Minibinder variants against dual specificity protein phosphatase 22

The target was the tyrosine-protein phosphatase domain of dual specificity protein phosphatase 22 from Xenopus laevis.

Target sequence: GMNKILTGLFLGNFKDARDVEQLHKNNITHILSIHDSARPMLEGMKYLCIPASDSPSQNLIQHFKDSIAFIHECRLKGEGCLVHCLAGVSRSVTLVVAYVMTVTDFGWEDSLSAVRGARTCANPNMGFQKQLEDFGKCEVH

Starting binder sequence: MDDEDLRARLQAFPEIMGIEEEVDDEYLENYKEAIKGEIKEGKTPLKINENTIIIYDPRKKELYIIIGNEKKIIKVKSLEDAKKKIKEYIKSQ

All structures and binding outcomes described here were predicted by computation, and none was measured in an experiment.

Round 1 made the substitution E4K in the binder's first helix, where the glutamate only grazed target L76. The prediction flagged a possible slight gain in affinity, and the variant became the current lead. K4 lay against target L76 and hydrogen-bonded to its backbone. Lysine probably suited the site because its long aliphatic stem can rest on a leucine while its amine donates a hydrogen bond, which a glutamate carboxylate cannot do.

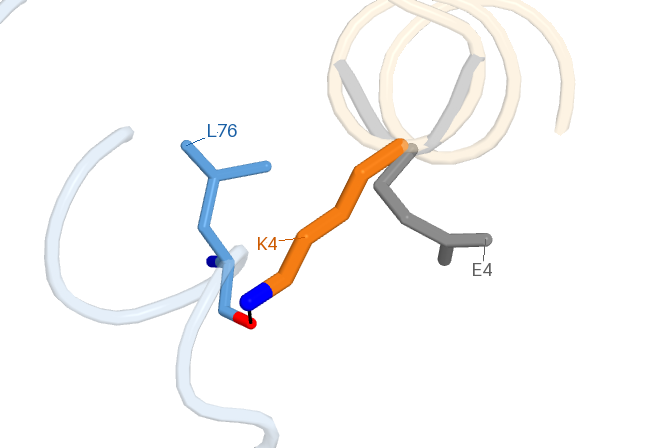
E4K beside target L76, with the old side chain in gray, the new one in orange and the target in blue. Only one of the repeated predictions is pictured each time, with dashes for its possible hydrogen bonds; only those that persist from model to model count as bonds in the text.

Round 2 tried R59K at a binder loop residue that formed a salt bridge with target D105. When it was introduced, the modelled complex was about as tight as before, and the lead was unchanged. K59 made the same salt bridge, suggesting that either positive side chain could serve.

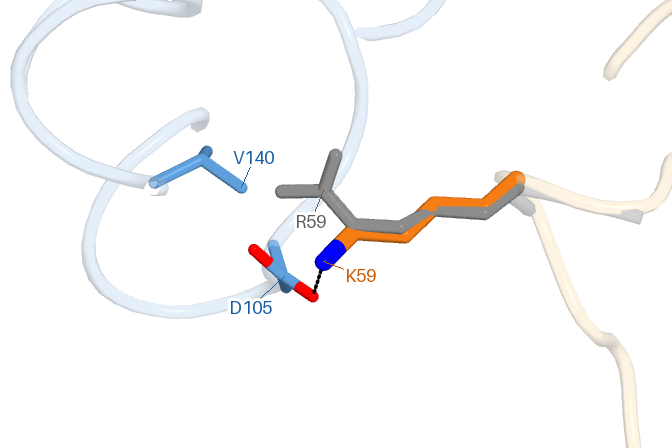
R59K with target D105 and V140.

Round 3 tested E80N in the binder's third helix, where E80 hydrogen-bonded to target S113. Predicted binding was on par with that of the current lead, so E80 stayed. Asparagine preserved the hydrogen bond, which apparently needed no negative charge. New links from binder T44 to the target T104 backbone and from binder K61 to target D110 brought no net benefit.

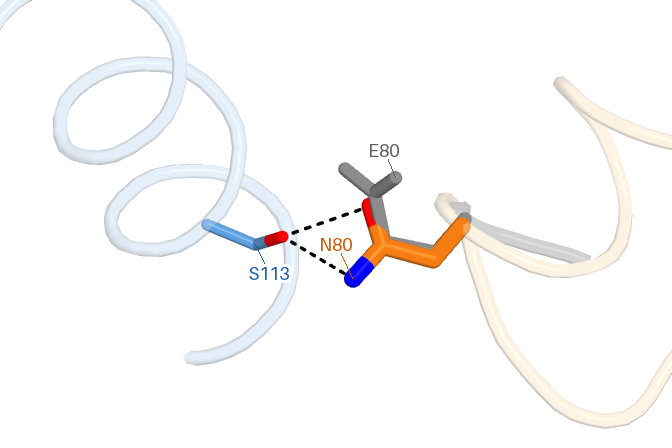
E80N with target S113.

Round 4 introduced S92K near the binder's C-terminus, where the serine had no lasting contact with the target. The change was computed to be affinity-neutral and was not kept. K92 also stayed clear of the target, which probably explains the result, although binder K61 gained a salt bridge with target D110.

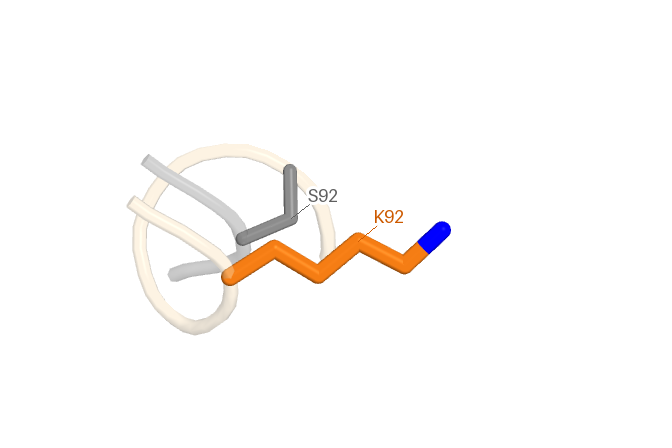
S92K, with no target residue near enough to be shown.

Round 5 combined K4A/Y56V/R59K. In the lead, binder K4 held target L76, binder Y56 rested on target F106 and hydrogen-bonded to target D110, and binder R59 paired with target D105. The prediction flagged a possible affinity loss, and the set was dropped. A4 and V56 merely brushed target L76 and F106, respectively, while K59 kept the salt bridge and reached target H141. Binder R9 and E80 lost contacts, though the first helix gained some packing elsewhere. Since R59K alone had been neutral, the two shortened side chains were the likelier cause.

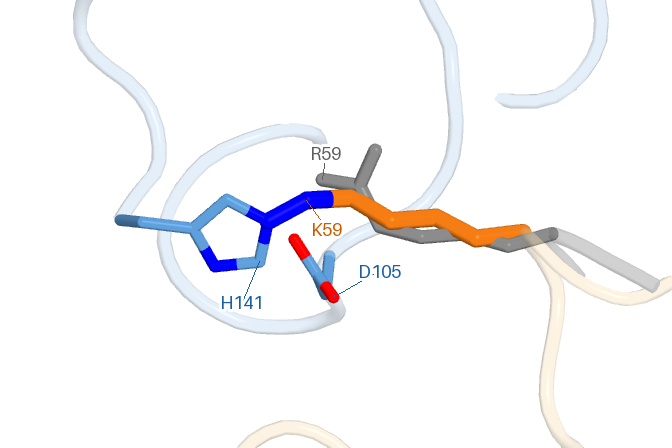
R59K with target D105 and H141.

Round 6 made R9Y in the first helix, replacing an arginine that lay on target V103 and hydrogen-bonded to the target T102 backbone. With tyrosine there, the predicted complex was weaker, and R9 was retained. The binder could not be placed reliably, so its new contacts were unknown. A rigid ring may be unable to copy arginine's combination of a flexible stem and a far-reaching hydrogen-bond donor.

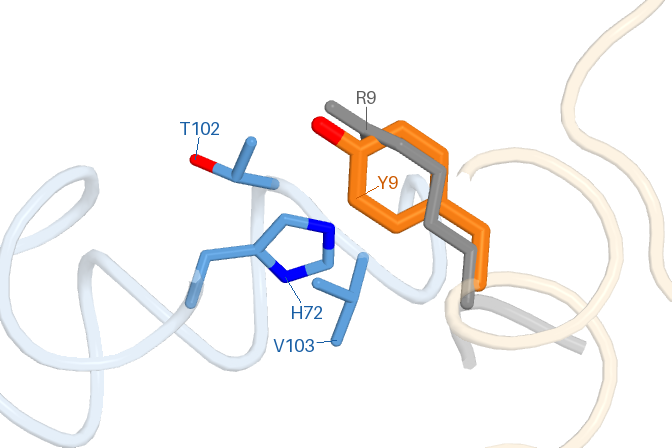
R9Y with target H72, T102 and V103.

Round 7 brought together A12L/I16V/S92K. Binder A12 touched target L6, binder I16 sat against target L6, F106 and A114, and binder S92 was outside the interface. Binding was predicted to be far weaker than that of the current lead, and nothing was carried forward. No dependable pose emerged. S92K had been harmless alone, which pointed to the first helix: leucine may have fitted poorly at position 12, valine may have left a gap at position 16, or both.

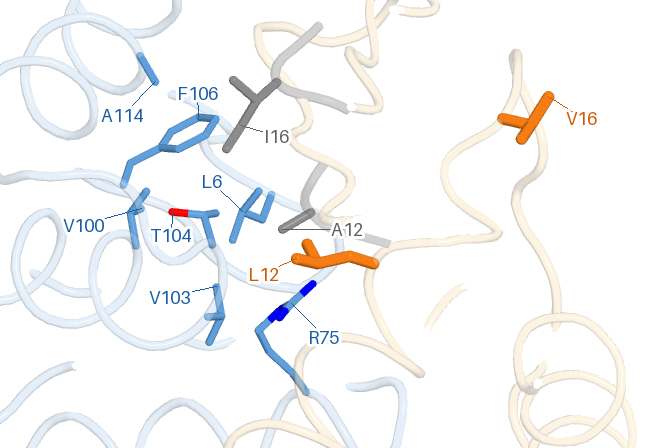
A12L and I16V with target residues including L6, V103, F106 and A114.

Round 8 tested A8Y, at a binder alanine whose backbone hydrogen-bonded to target R75. It was modelled as an affinity-reducing change and was set aside. The binding pose was uncertain, leaving only the inference that a broad, stiff aromatic ring fitted badly near target R75.

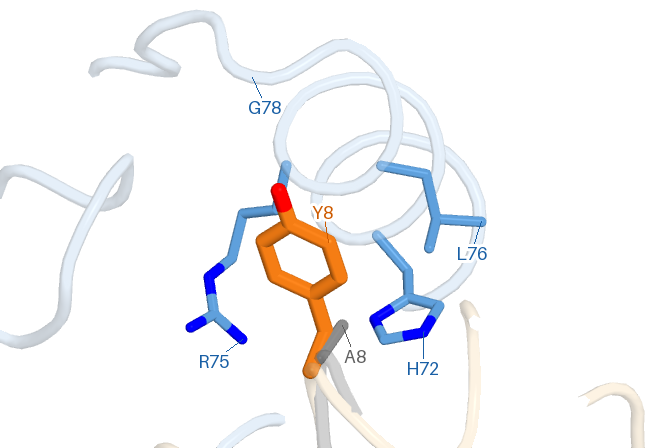
A8Y with target H72, R75, L76 and G78.

Round 9 applied A8L/A12Y/P58I to binder residues that contacted target R75, L6 and F106, respectively. The prediction flagged a possible large loss of affinity, and the lead stood. There was no trustworthy pose from which to read contacts. Tyrosine may have crowded position 12, or removing the proline may have loosened its loop, but the three effects could not be separated.

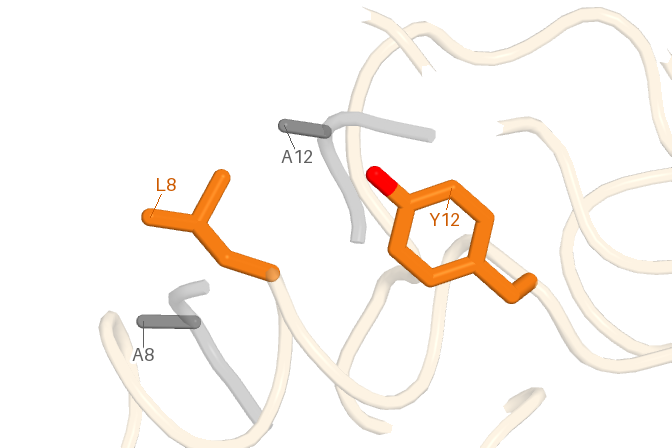
A8L and A12Y, with the old binder overlaid on the new pose and no target residue near enough to be shown.

Round 10 tried A12V/G42L/S78N. Binder A12 rested on target L6, while in the binder's loops G42 skimmed target T104 and D105, and S78 skimmed target D110. When these substitutions were introduced, the modelled complex was tighter, and all three entered the current lead. V12 reached target V103 and T104 as well as L6, although binder I16 lost its hold on that leucine. L42 made no lasting contact and N78 remained marginal. The likeliest explanation was that a compact branched side chain filled space that alanine had left empty, though A12V was not tested alone.

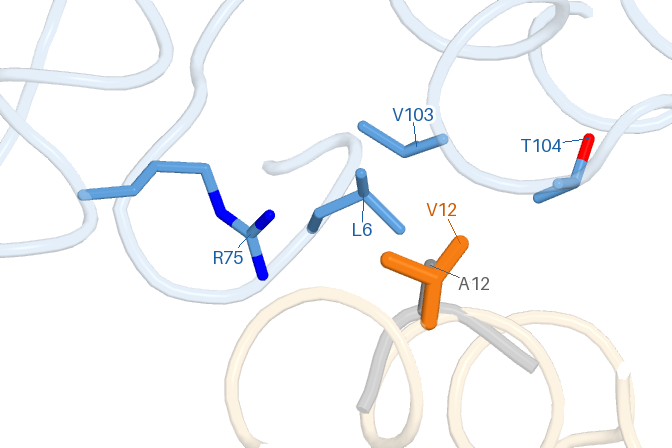
A12V with target L6, R75, V103 and T104.

Round 11 made E26K/T44S/I53Y. Of these binder residues only T44 approached the target, lightly touching its T104. Expected binding was level with that of the current lead, and the set was not adopted. None of the new residues engaged the target steadily, in keeping with the small effect. Shifts elsewhere seemed to cancel out, with binder R59, for example, trading its salt bridge to target D105 for a hydrogen bond to the target H141 backbone.

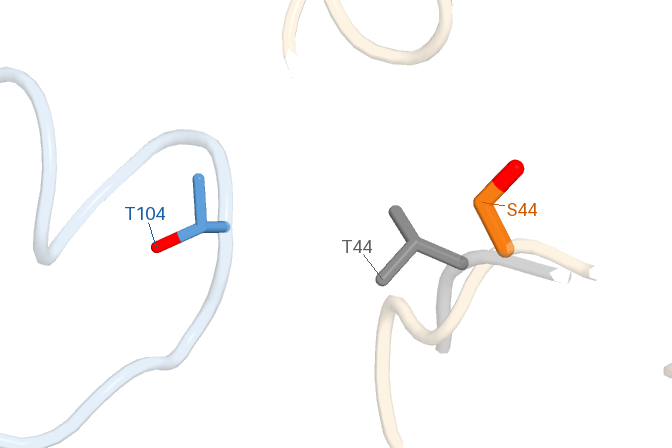
T44S with target T104.

Round 12 combined A8L/I35R/T44S. Binder A8 met target R75 through a backbone hydrogen bond, binder I35 had no steady partner, and binder T44 grazed target T104. The set was predicted to be strongly affinity-enhancing and became the current lead. L8 packed against target R75 and L76, R35 stayed off the interface, and S44 only brushed target F106. Binder D5 and P58 also gained packing on target H72 and D105, respectively. Although not isolated, leucine was the most plausible contributor, since it could cover the nonpolar parts of target R75 and L76 with more reach than alanine and less bulk than tyrosine.

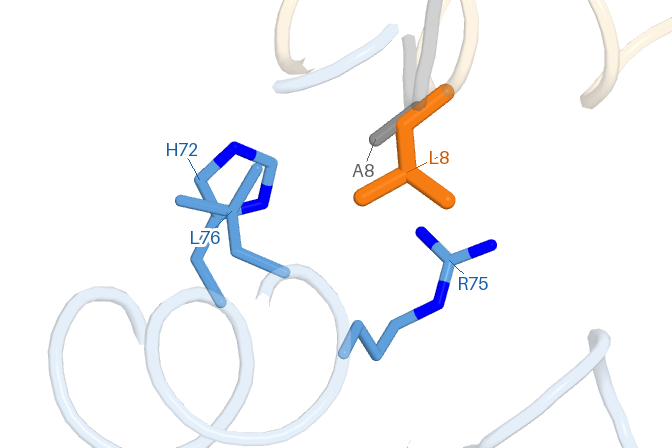
A8L with target H72, R75 and L76.

Round 13 tested V12I/L42G/K43R. In this lead, binder V12 lay on target L6 and T104, binder L42 had no steady contact, and binder K43 just reached target D105. The prediction flagged little or no change in affinity, so the lead was kept. I12 added target V103, and R43 formed a salt bridge with target D105 and a hydrogen bond to the target T104 backbone, packing on both residues. These gains may have been offset, because binder K4 lost its packing on target L76 and binder R9 lost its hydrogen bond to target T102.

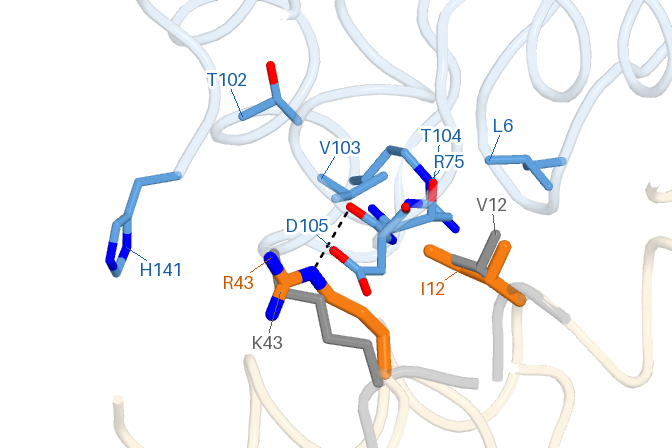
V12I and K43R with target residues including L6, V103, T104 and D105.

Round 14 introduced K4E/L8A/I55F. Binder K4 engaged target L76, binder L8 covered target R75 and L76, and binder I55 made no steady contact. With these substitutions the computed complex was weaker, and they were discarded. E4 and A8 made only glancing contacts, F55 made none that lasted, and the packing that binder D5 and P58 had gained in round 12 disappeared. New contacts from binder K43 and R59 did not compensate. The result supported a role for K4 and L8, although an effect of F55 on the fold could not be excluded.

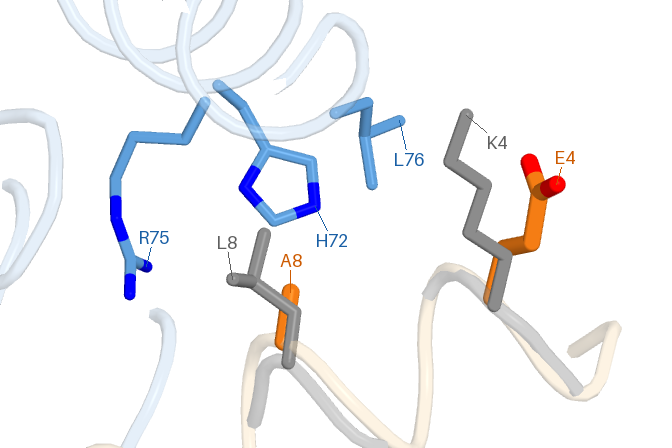
L8A and K4E with target H72, R75 and L76.

Round 15 applied K4E/D5K/I66V. Besides binder K4 on target L76, this involved binder D5, which packed against and hydrogen-bonded to target H72, and binder I66, a strand residue off the interface. Predicted binding was far weaker than that of the current lead, which stayed in place. The variant had no reliable placement on the target. The difference between glutamate and lysine at position 4 had been slight in round 1, so losing the aspartate's bond to target H72 was a reasonable suspect, as was looser internal packing from I66V.

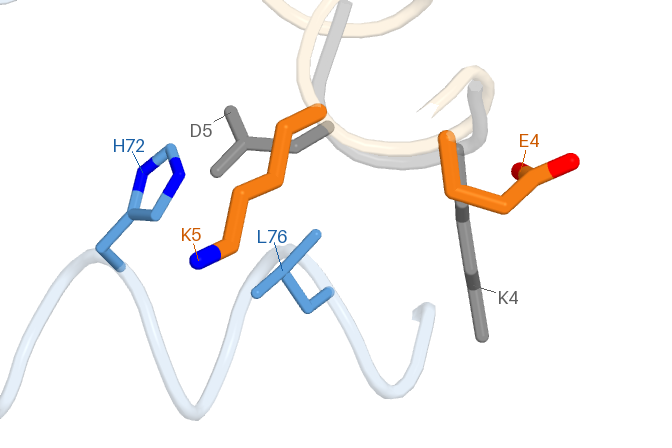
D5K and K4E with target H72 and L76.

Round 16 made V12I/L42G/P45F. Binder V12 touched target L6 and T104, whereas binder L42 and P45 had no lasting contacts. The combination was computed to enhance affinity and became the current lead. I12 again extended to target V103, G42 skimmed target D105, and the backbone of binder K43 gained a hydrogen bond to that aspartate. F45 did not engage the target. Round 13 had shared V12I/L42G without a predicted gain, so the difference lay in adding P45F or keeping K43. The neighbouring loop may have settled differently, but the contacts did not fully explain the result.

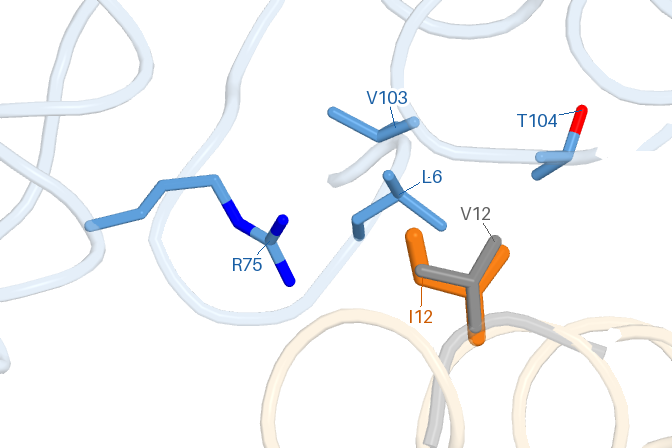
V12I with target L6, R75, V103 and T104.

Round 17 tried K43N/S44W/L79Y. Binder K43 and S44 both hydrogen-bonded to target D105, and binder L79 sat on target F106, D110 and A114. The prediction flagged a possible large affinity loss, and the set was rejected. Y79 kept the leucine's contacts, N43 let go of the target, and W44 lay across target V103, T104 and F106, bonding to the T104 backbone. Despite other new contacts, binder K4, R9 and I12 all lost packing. The tryptophan may have intruded on surface used by the first helix, although no variant tested it alone.

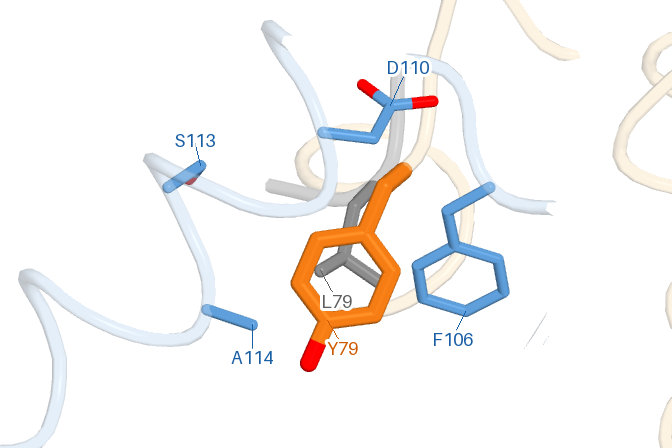
L79Y with target F106, D110, S113 and A114.

Round 18 tested R9I, at the binder arginine that contacted target V103 and the target T102 backbone. When it was introduced, the modelled complex was far weaker, and R9 stayed. No pose could be assigned with confidence. Isoleucine is shorter than arginine and has no side-chain donor, so together with R9Y this suggested that the site needed arginine's reach and bonding geometry as well as nonpolar contact.

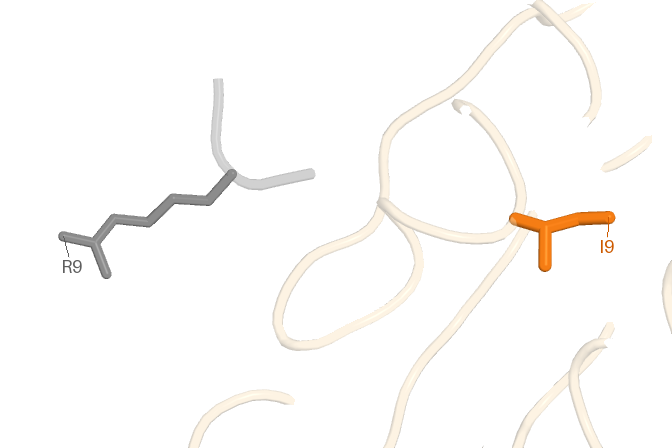
R9I, with the old binder overlaid on the new pose and no target residue near enough to be shown.

Round 19 combined L8E/R9V/I16H in the first helix. Binder L8 covered target R75 and L76, binder R9 engaged target T102 and V103, and binder I16 rested on target F106 and A114. Binding was expected to be far weaker than that of the current lead, and the variant was dropped. Its pose was too uncertain to interpret. Placing polar groups at two packing positions while removing the arginine probably undermined the helix's grip, though the share of each substitution was unknown.

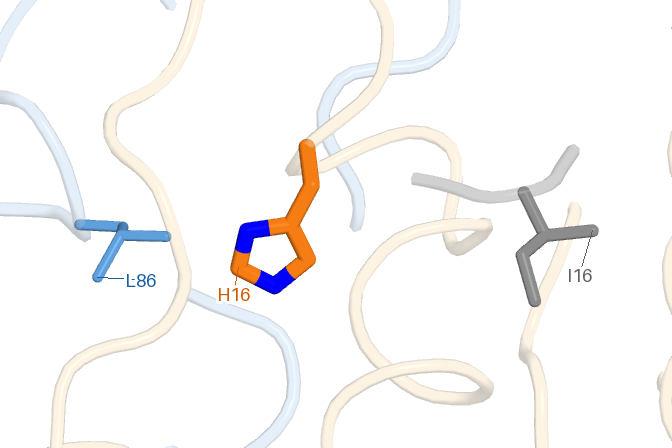
I16H with target L86, the old binder overlaid on the new pose.

The best design overall was the lead from round 16, which was predicted to bind far better than the starting binder. It carried E4K/A8L/A12I/I35R/T44S/P45F/S78N, with position 42 back at glycine.

Final binder sequence: MDDKDLRLRLQIFPEIMGIEEEVDDEYLENYKEARKGEIKEGKSFLKINENTIIIYDPRKKELYIIIGNEKKIIKVKNLEDAKKKIKEYIKSQ

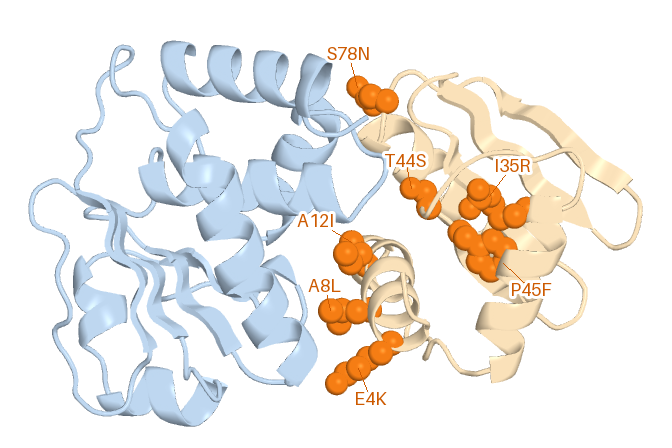
The whole final complex, with the target in pale blue, the binder in pale orange and side chains that differ from the start as orange spheres.

The predictions favored a binder whose first helix carried most of the interface. They preferred lysine at position 4 for target L76, leucine at position 8 for target R75 and L76, and arginine at position 9 for target V103 and the T102 backbone, with aspartate retained at position 5 for target H72. Position 12 did best with a beta-branched hydrophobic residue, valine or isoleucine, against target L6, V103 and T104. The preferences at positions 4 and 9 rested on single substitutions, while the others were inferred largely from combinations. Further along the helix, binder E15 hydrogen-bonded to target T7 and was never varied.

The favored designs also surrounded target F106 with nonpolar and aromatic side chains from binder F13, I16, Y56, P58 and L79, with Y56 and the L79 backbone bonding to target D110. In the final design, the small polar S44 and the K43 backbone of the binder met target D105. Conservative polar changes were tolerated at binder positions 59 and 80.

The predictions argued against replacing binder R9 or putting tyrosine at position 8. Less directly, they disfavored leucine or tyrosine at position 12, a reversed charge at position 5, polar residues at positions 8 and 16, shortening I16 or Y56, and tryptophan at position 44. Extra loop contacts brought no predicted gain in affinity when the first helix lost contacts of its own.